# A nanobody on the helical face of ribosomal protein bS6

The nanobody covered a mostly helical surface of small ribosomal subunit protein bS6 from Methylibium petroleiphilum, where small and hydrophobic residues lay among charged ones, with loops at the margins. All structures and outcomes here were computed, and no affinity was measured.

Target sequence: MRHYEIVLLIHPDQSEQVPAMLERYKGLVTAAGGKVHRVEDWGRRQLAYLINKLAKAHYLCLNIECSKETLLELETGFKFNDAVLRHLTVVKSKAETAPSIMMKAVEREESRKAPQPQEAAA

Starting nanobody sequence: EVQLVESGGGLVQPGGSLRLSCVGSGRTFRISSTGWYRQAPGQEPEFLARIYYSGGAVYADSVKGRFTISRDLAKSTVYLQMDYLKPEDTAVYYCNAYIFPNFERAWGQGTQVTVSS

Modelled complex:
């Protein structure tokens, strides 16, 4: 078992499917004795360059502990899933459970929307 | 789309061996991995082994060295060879598969294994 961080770029039109996708990925990890240590939804974000003519993607970050076989299974599924535009996997030395730097930035961006309390009420 | 049928269960004496089969039908080329699980009455389901598209396998510590998972791709069949069976191995044995690319699950109906003298 090793620790991994996976950043997923999901097609922006598939945001409604993200909860189901996450449930399936978490199930795959835990079914073979792995653990999911942190799941972050970074929302739709602007891309630095176009991917398949898209300017935005829905970003997810998973921190998992699993076997090499489980990781290969996940990554193979990402490659064949049209909803997954890109993925990046990084080996980690430990379980990551605290909010990431990116998640803190997302939270700061939500705070800067304070002039739109009507949006929150609607 | 993918259906699974287990077979090979039955009554066996302690110390005996049994081979379970999980036969897939439908779009079996989409199977990413196939696993074996068991559930005894009043117990939680227990993971035993899983074989992956790559050919790698993982085992639960409780069955390492006694159980072997294997496959025959031409027959769309995954096997669980169970050796040195003990009364505590008595359970209903199930196989499941995860399906590319969305990792939908397919389950078999189960096969009973009873280890008793």
């Amino acid at each position: 078992m090793r620790h991994y961080e996976i950043v997923l770029l999901i097609h922006p039109d598939q945001s409604e499917q993200v909860p189901a996708m996450l449930e399936r990925y978490k199930g795959l990890v835990t079914a073979a004795g792995g653990k999911v240590h942190r799941v972050e939804d970074w929302g739709r974000r602007q891309l630095a360059y176009l991917i398949n003519k898209l300017a935005k993607a829905h970003y997810l970050c998973l921190n998992i502990e699993c076997s090499k076989e489980t990781l290969l299974e996940l990554e193979t599924g990402f490659k064949f899933n049209d909803a997954v535009l890109r993925h990046l996997t990084v080996v980690k030395s430990k379980a990551e459970t605290a909010p990431s730097i990116m998640m803190k930035a997302v939270e700061r961006e939500e705070s800067r929307k304070a002039p739109q309390p009507q949006e929150a009420a609607a | 789309e993918v259906q699974l049928v287990e077979s090979g269960g039955g009554l066996v004496q302690p110390g005996g061996s049994l081979r379970l089969s999980c036969v897939g039908s439908g779009r079996t080329f989409r199977i990413s991995s196939t696993g074996w699980y068991r559930q005894a009455p009043g117990q939680e389901p227990e993971f035993l082994a899983r074989i992956y598209y790559s050919g790698g396998a993982v085992y639960a510590d409780s069955v390492k060295g006694r159980f072997t998972i294997s496959r025959d791709l031409a027959k769309s069949t995954v096997y669980l060879q169970m050796d040195y069976l003990k009364p505590e191995d008595t359970a209903v044995y199930y196989c499941n598969a995860y399906i590319f690319p969305n990792f939908e699950r397919a389950w078999g109906q189960g096969t009973q294994v009873t280890v008793s003298s």

One stretch of this target surface ran from R24 to A32, and the other from S67 to N81. Each step made one substitution in the incumbent, the best design up to that point, and was judged against it.

## CDR3 and CDR1 against the helices

Step 1, Y98V in CDR3, sharply decreased predicted affinity. The tyrosine had rested against target L28 and A31, and with valine the model could not place the nanobody reliably. A short, branched side chain probably could not reach the hydrophobic patch that the ring had covered. The starting design remained the incumbent.

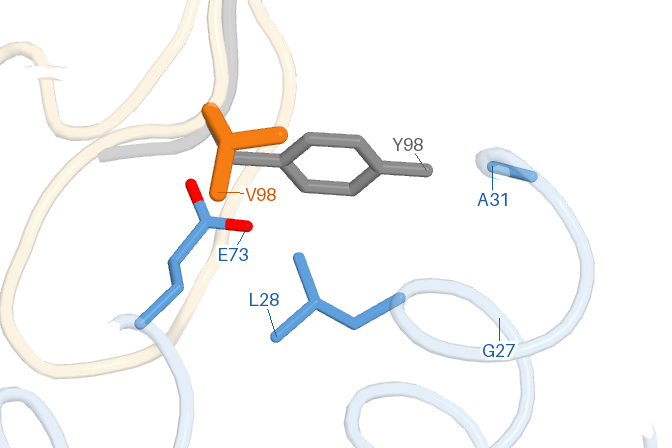
Y98V is shown with the old side chain in gray, the new one in orange, and target G27, L28, A31 and E73 in blue. These views use one predicted model apiece and draw its polar contacts as dashes; a bond that most other predictions lack is treated as absent in the text.

In step 2, S32I in CDR1 ranked far lower. The serine had lain against target E73 and hydrogen-bonded to it, whereas the variant had no dependable binding geometry. Isoleucine lacks a hydroxyl and may also have crowded the carboxylate.

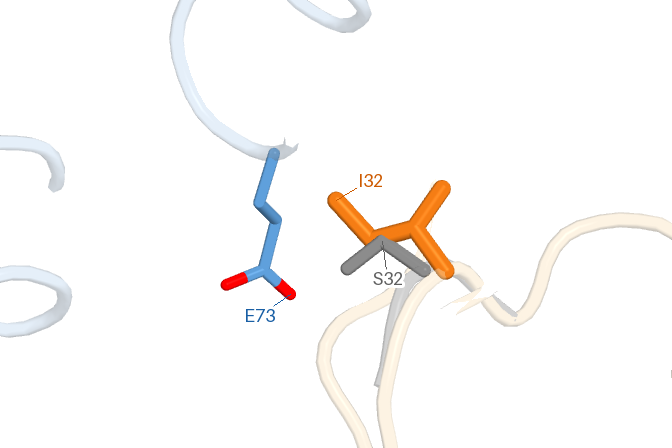
S32I is overlaid on the earlier pose beside target E73.

Step 3, F100L in CDR3, left predicted affinity essentially unchanged and was not kept. Phenylalanine had covered target T76 and G77, while leucine met T76 and F80. The hydrogen bond from binder framework residue Y37 to the backbone of target A31 also disappeared. In this design, another hydrophobic side chain could apparently stand in for the ring.

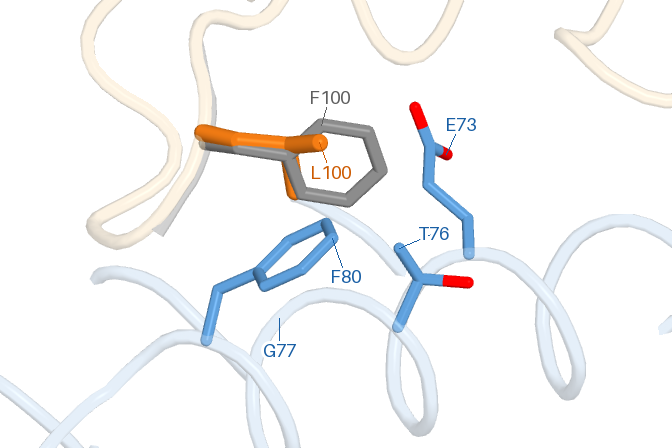
F100L appears with target E73, T76, G77 and F80.

The predicted effect of step 4, Y98R, was strongly negative. The ring's contacts with target L28 and A31 gave way to an uncertain complex. Arginine has ample length, so reach alone seemed insufficient: its flexibility and charge probably suited this nonpolar patch poorly.

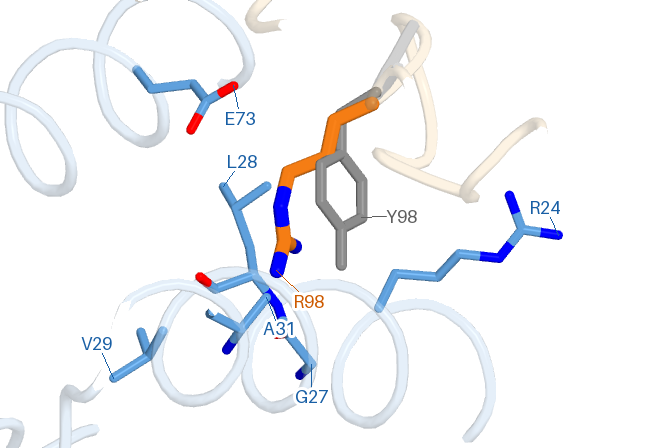
Y98R is laid onto the earlier pose near target R24, G27, L28 and A31.

## The loops at the margins

With V58Y in CDR2, step 5 made the nanobody much less likely to bind, by the model. Valine had only grazed target A32, S67 and E69, and the tyrosine variant could not be positioned with confidence. Light contact did not necessarily mean spare room for a large ring.

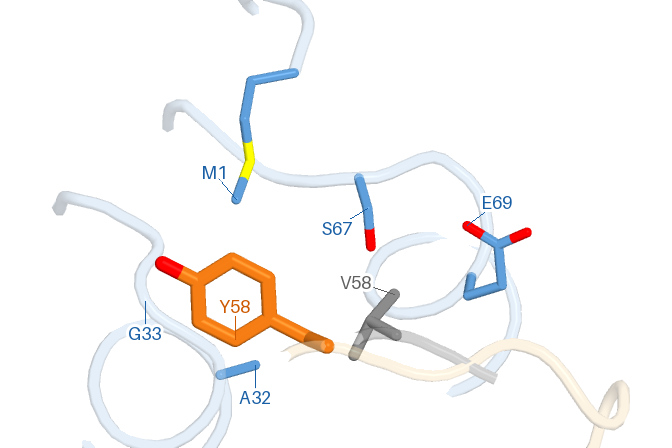
V58Y is drawn near target A32, G33, S67 and E69.

Step 6 introduced N102R in CDR3, and predicted affinity fell steeply. Asparagine had hydrogen-bonded to target N81, but no trustworthy arrangement emerged with arginine. Although arginine also donates hydrogen bonds, it may have overshot a partner that the short amide reached comfortably.

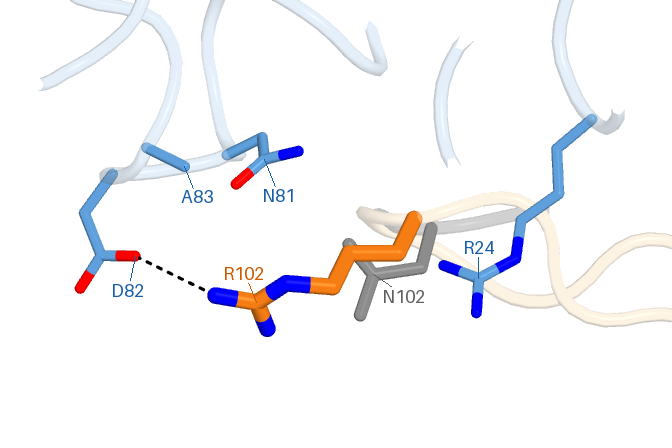
N102R is shown with target R24, N81, D82 and A83.

P101H, in step 7, ranked far below the incumbent. This CDR3 proline had nestled against target F80 and N81, and its replacement left the docking unresolved. Proline supplies both a compact nonpolar surface and a restrained backbone, and either loss could have mattered.

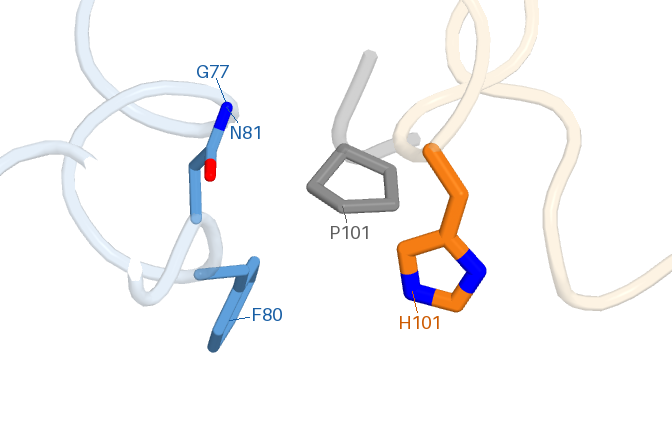
P101H is superimposed on the earlier pose beside target G77, F80 and N81.

## CDR3 across the two helical stretches

Step 8, F103A, increased predicted affinity. Phenylalanine had spanned target Y25, L28, E73, L74 and G77, whereas alanine sat against R24 and Y25. Elsewhere, binder R50 gained contact with target A32, and binder E104 lost its salt bridge to target R24.

The ring may have been too bulky for the surrounding loops to settle well, though that is only an inference. A side chain that touched much of the target had nonetheless proved dispensable in the model. The F103A design became the incumbent.

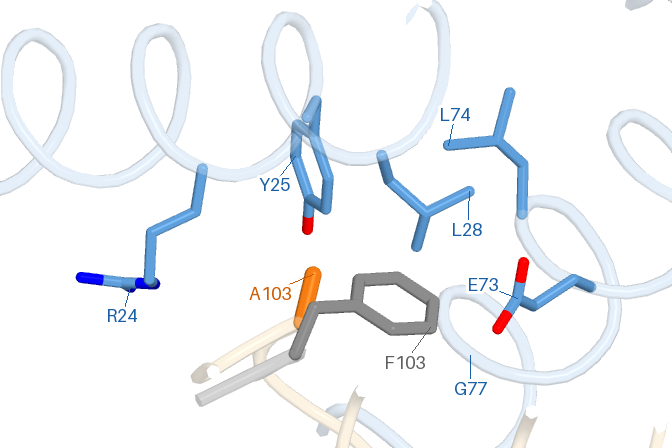
F103A appears among target R24, Y25, L28, E73, L74 and G77.

In step 9, F100L on the new incumbent had a strongly negative predicted effect. Binder F100 had by then been touching target F80 as well as T76 and G77, and the leucine variant found no convincing placement. The same substitution had been neutral in step 3, which suggested that the interface depended more on this ring once binder F103 was gone.

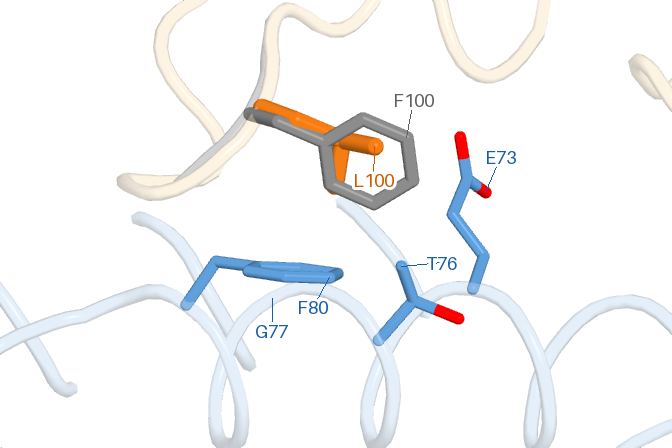
F100L is drawn against target E73, T76, G77 and F80.

Step 10, Y98I, greatly decreased predicted affinity. In the incumbent, the tyrosine lay across target G27, L28 and A31 and hydrogen-bonded to the G27 backbone. With isoleucine the complex was poorly defined. Hydrophobicity alone seemed no replacement for a flat ring tipped with a hydroxyl.

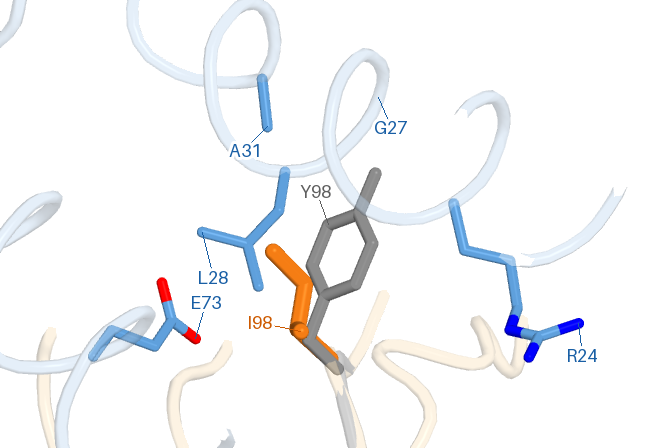
Y98I is overlaid on the earlier pose near target G27, L28 and A31.

## CDR2 and the surface around target L72

S54T in CDR2, at step 11, ranked far higher. Serine had only brushed target L72, and threonine did the same, so the contacts did not explain the gain. Threonine keeps the hydroxyl and adds a methyl branch, which might have steadied the loop. The new incumbent carried both S54T and F103A.

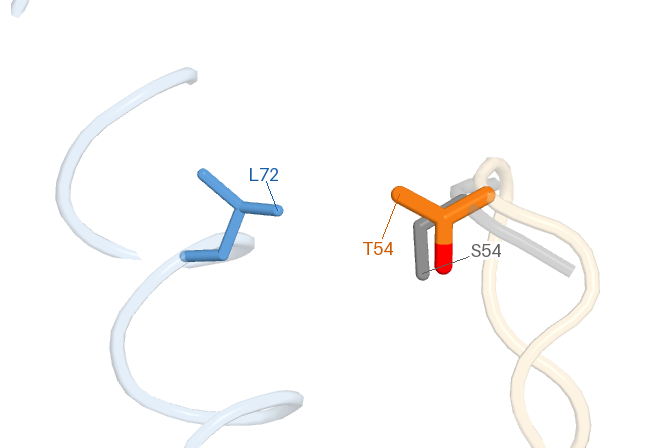
S54T is shown beside target L72.

Step 12 changed the neighbouring residue with Y53R, and predicted affinity dropped markedly. Tyrosine had leaned on target L72 and T76 and hydrogen-bonded to T76, while arginine made no consistent contact. Packing was also lost between binder R50 and target A32, and between binder Y98 and target G27. The ring may therefore have helped to seat the wider interface.

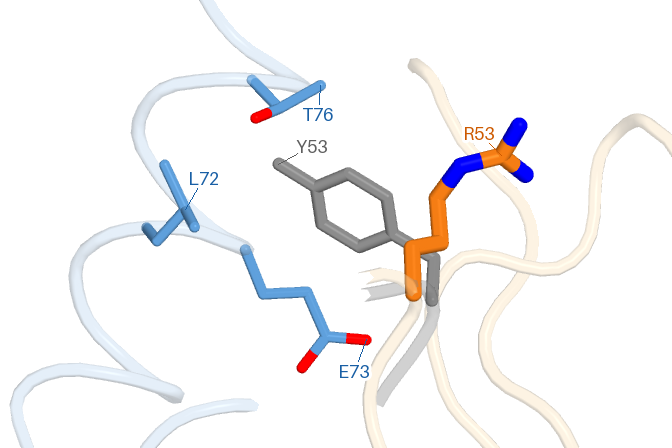
Y53R appears with target L72, E73 and T76.

After step 13, R50K in CDR2, the nanobody was far less likely to bind, by the model. Arginine had rested on target A32. Lysine instead formed a salt bridge with target E73, and binder E104 gained contact with target R24. The charge was conserved, so arginine's shape may have mattered, or lysine may have disturbed the CDR1 hydrogen bonds to E73. A new salt bridge was no guarantee of a better prediction.

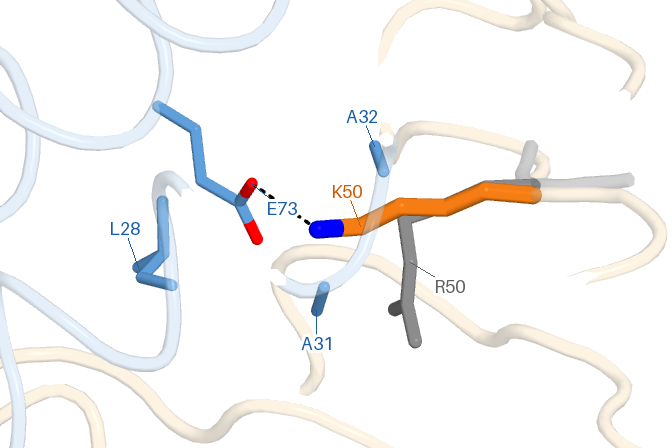
R50K is drawn with target L28, A31, A32 and E73.

## Aromatic contacts along the helices

Step 14, F100H, ranked much lower. Phenylalanine had covered target T76 and G77, and the model could not settle on a complex for histidine. Glycine leaves a shallow, exposed patch on a helix, which a broad nonpolar ring probably suited better than a smaller, polar one.

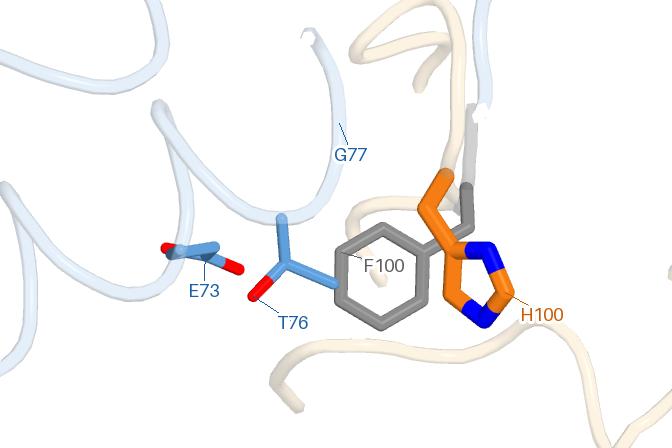
F100H is shown near target E73, T76 and G77.

For Y52H in CDR2, at step 15, the predicted effect was heavily negative. Tyrosine had lain against target E69 and E73 while hydrogen-bonding to T70, and the variant's position was uncertain. Histidine can form hydrogen bonds too, but was perhaps too short to make this one.

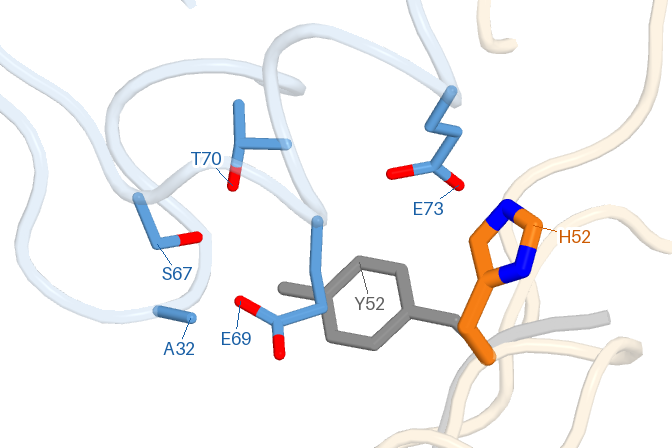
Y52H is laid onto the earlier pose near target E69, T70 and E73.

Step 16 repeated Y98V, now alongside S54T and F103A, and predicted affinity again decreased sharply. No credible binding mode replaced the tyrosine's packing on target G27, L28 and A31 or its hydrogen bond to the G27 backbone. The gains elsewhere had apparently not relieved the need for this ring.

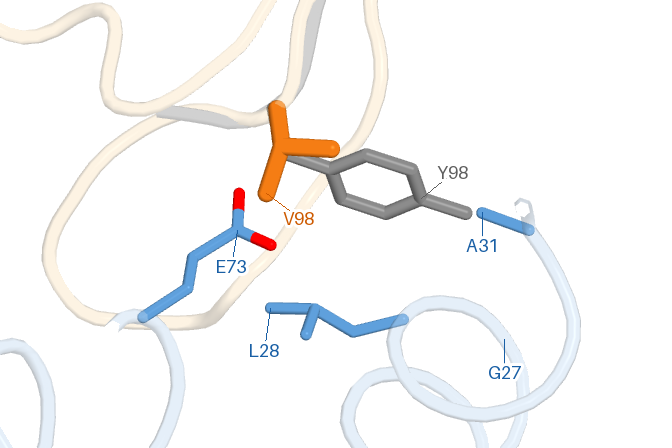
Y98V is superimposed on the earlier pose with target G27, L28, A31 and E73.

## The surroundings of target E73

S33R in CDR1, at step 17, made binding much less likely in the model. Serine had hydrogen-bonded to target E73 through both backbone and side chain, whereas the arginine variant could not be docked reliably. A positive charge near a glutamate looks attractive, but this close fit probably left no room for so long a residue.

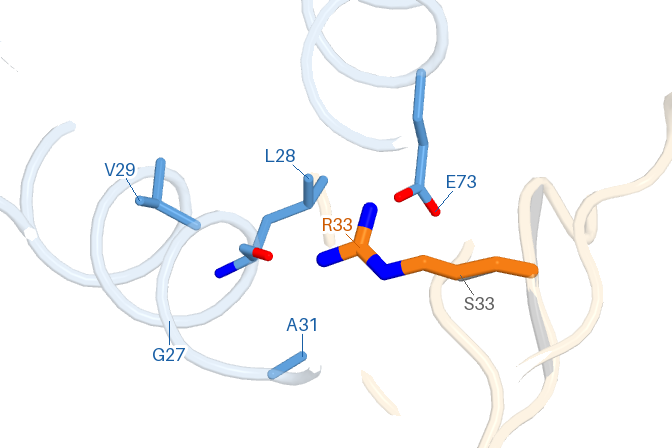
S33R is overlaid on the earlier pose near target L28, A31 and E73.

Step 18, S32Y, ranked far lower. The serine's packing and hydrogen bond with target E73 gave way to an ill-defined complex. Tyrosine retains a hydroxyl but holds it much farther from the backbone. Together with S32I, this suggested that the position needed a small residue.

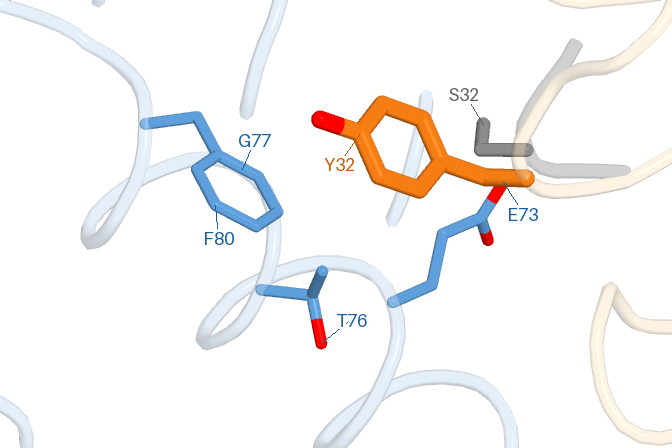
S32Y is laid onto the earlier pose beside target E73, T76, G77 and F80.

Step 19, Y52M, brought a large decrease in predicted affinity. Without the ring against target E69 and E73 and the hydroxyl bonded to T70, the model found no secure placement. Methionine offers flexible packing but little hydrogen bonding. As with histidine, it probably lacked tyrosine's combination of reach, flat surface and polar tip.

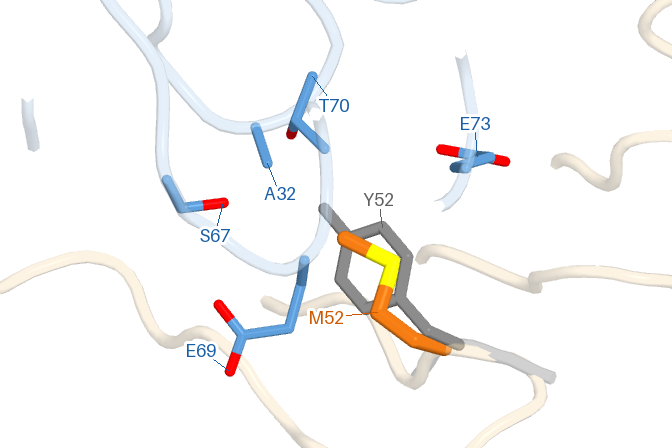
Y52M is superimposed on the earlier pose near target E69, T70 and E73.

## The interface as a whole

The best design carried S54T and F103A. It ranked far higher than the starting nanobody, and its interface was predicted with confidence.

Final nanobody sequence: EVQLVESGGGLVQPGGSLRLSCVGSGRTFRISSTGWYRQAPGQEPEFLARIYYTGGAVYADSVKGRFTISRDLAKSTVYLQMDYLKPEDTAVYYCNAYIFPNAERAWGQGTQVTVSS

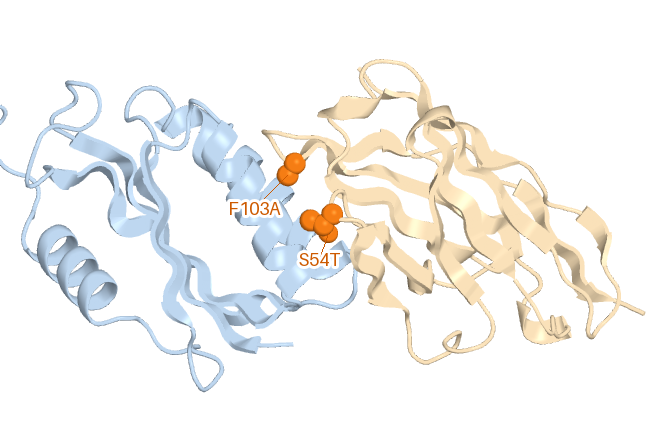
The whole final complex is shown with the target in pale blue, the binder in pale orange, and the S54T and F103A side chains as orange spheres.

The predictions favored small hydrogen-bonding residues, binder S32 and S33, at target E73. They also favored aromatic rings along the helices: binder Y52 at target E69, T70 and E73, binder Y53 at target L72 and T76, binder Y98 at target G27, L28 and A31, and binder F100 over target T76 and G77. Each of these tyrosines combined packing with a hydrogen bond.

Around this core, the model preferred binder P101 and N102 near target N81, binder R50 on target A32, and a compact valine at binder position 58. It favored threonine over serine at binder position 54, for reasons the contacts left open, and alanine over phenylalanine at 103. The changes to avoid in the binder, by these predictions, were added bulk at 32, 33 or 58, loss of the rings at 52, 53 or 98, replacement of F100 once A103 was present, and basic residues in place of closely fitted neutral ones.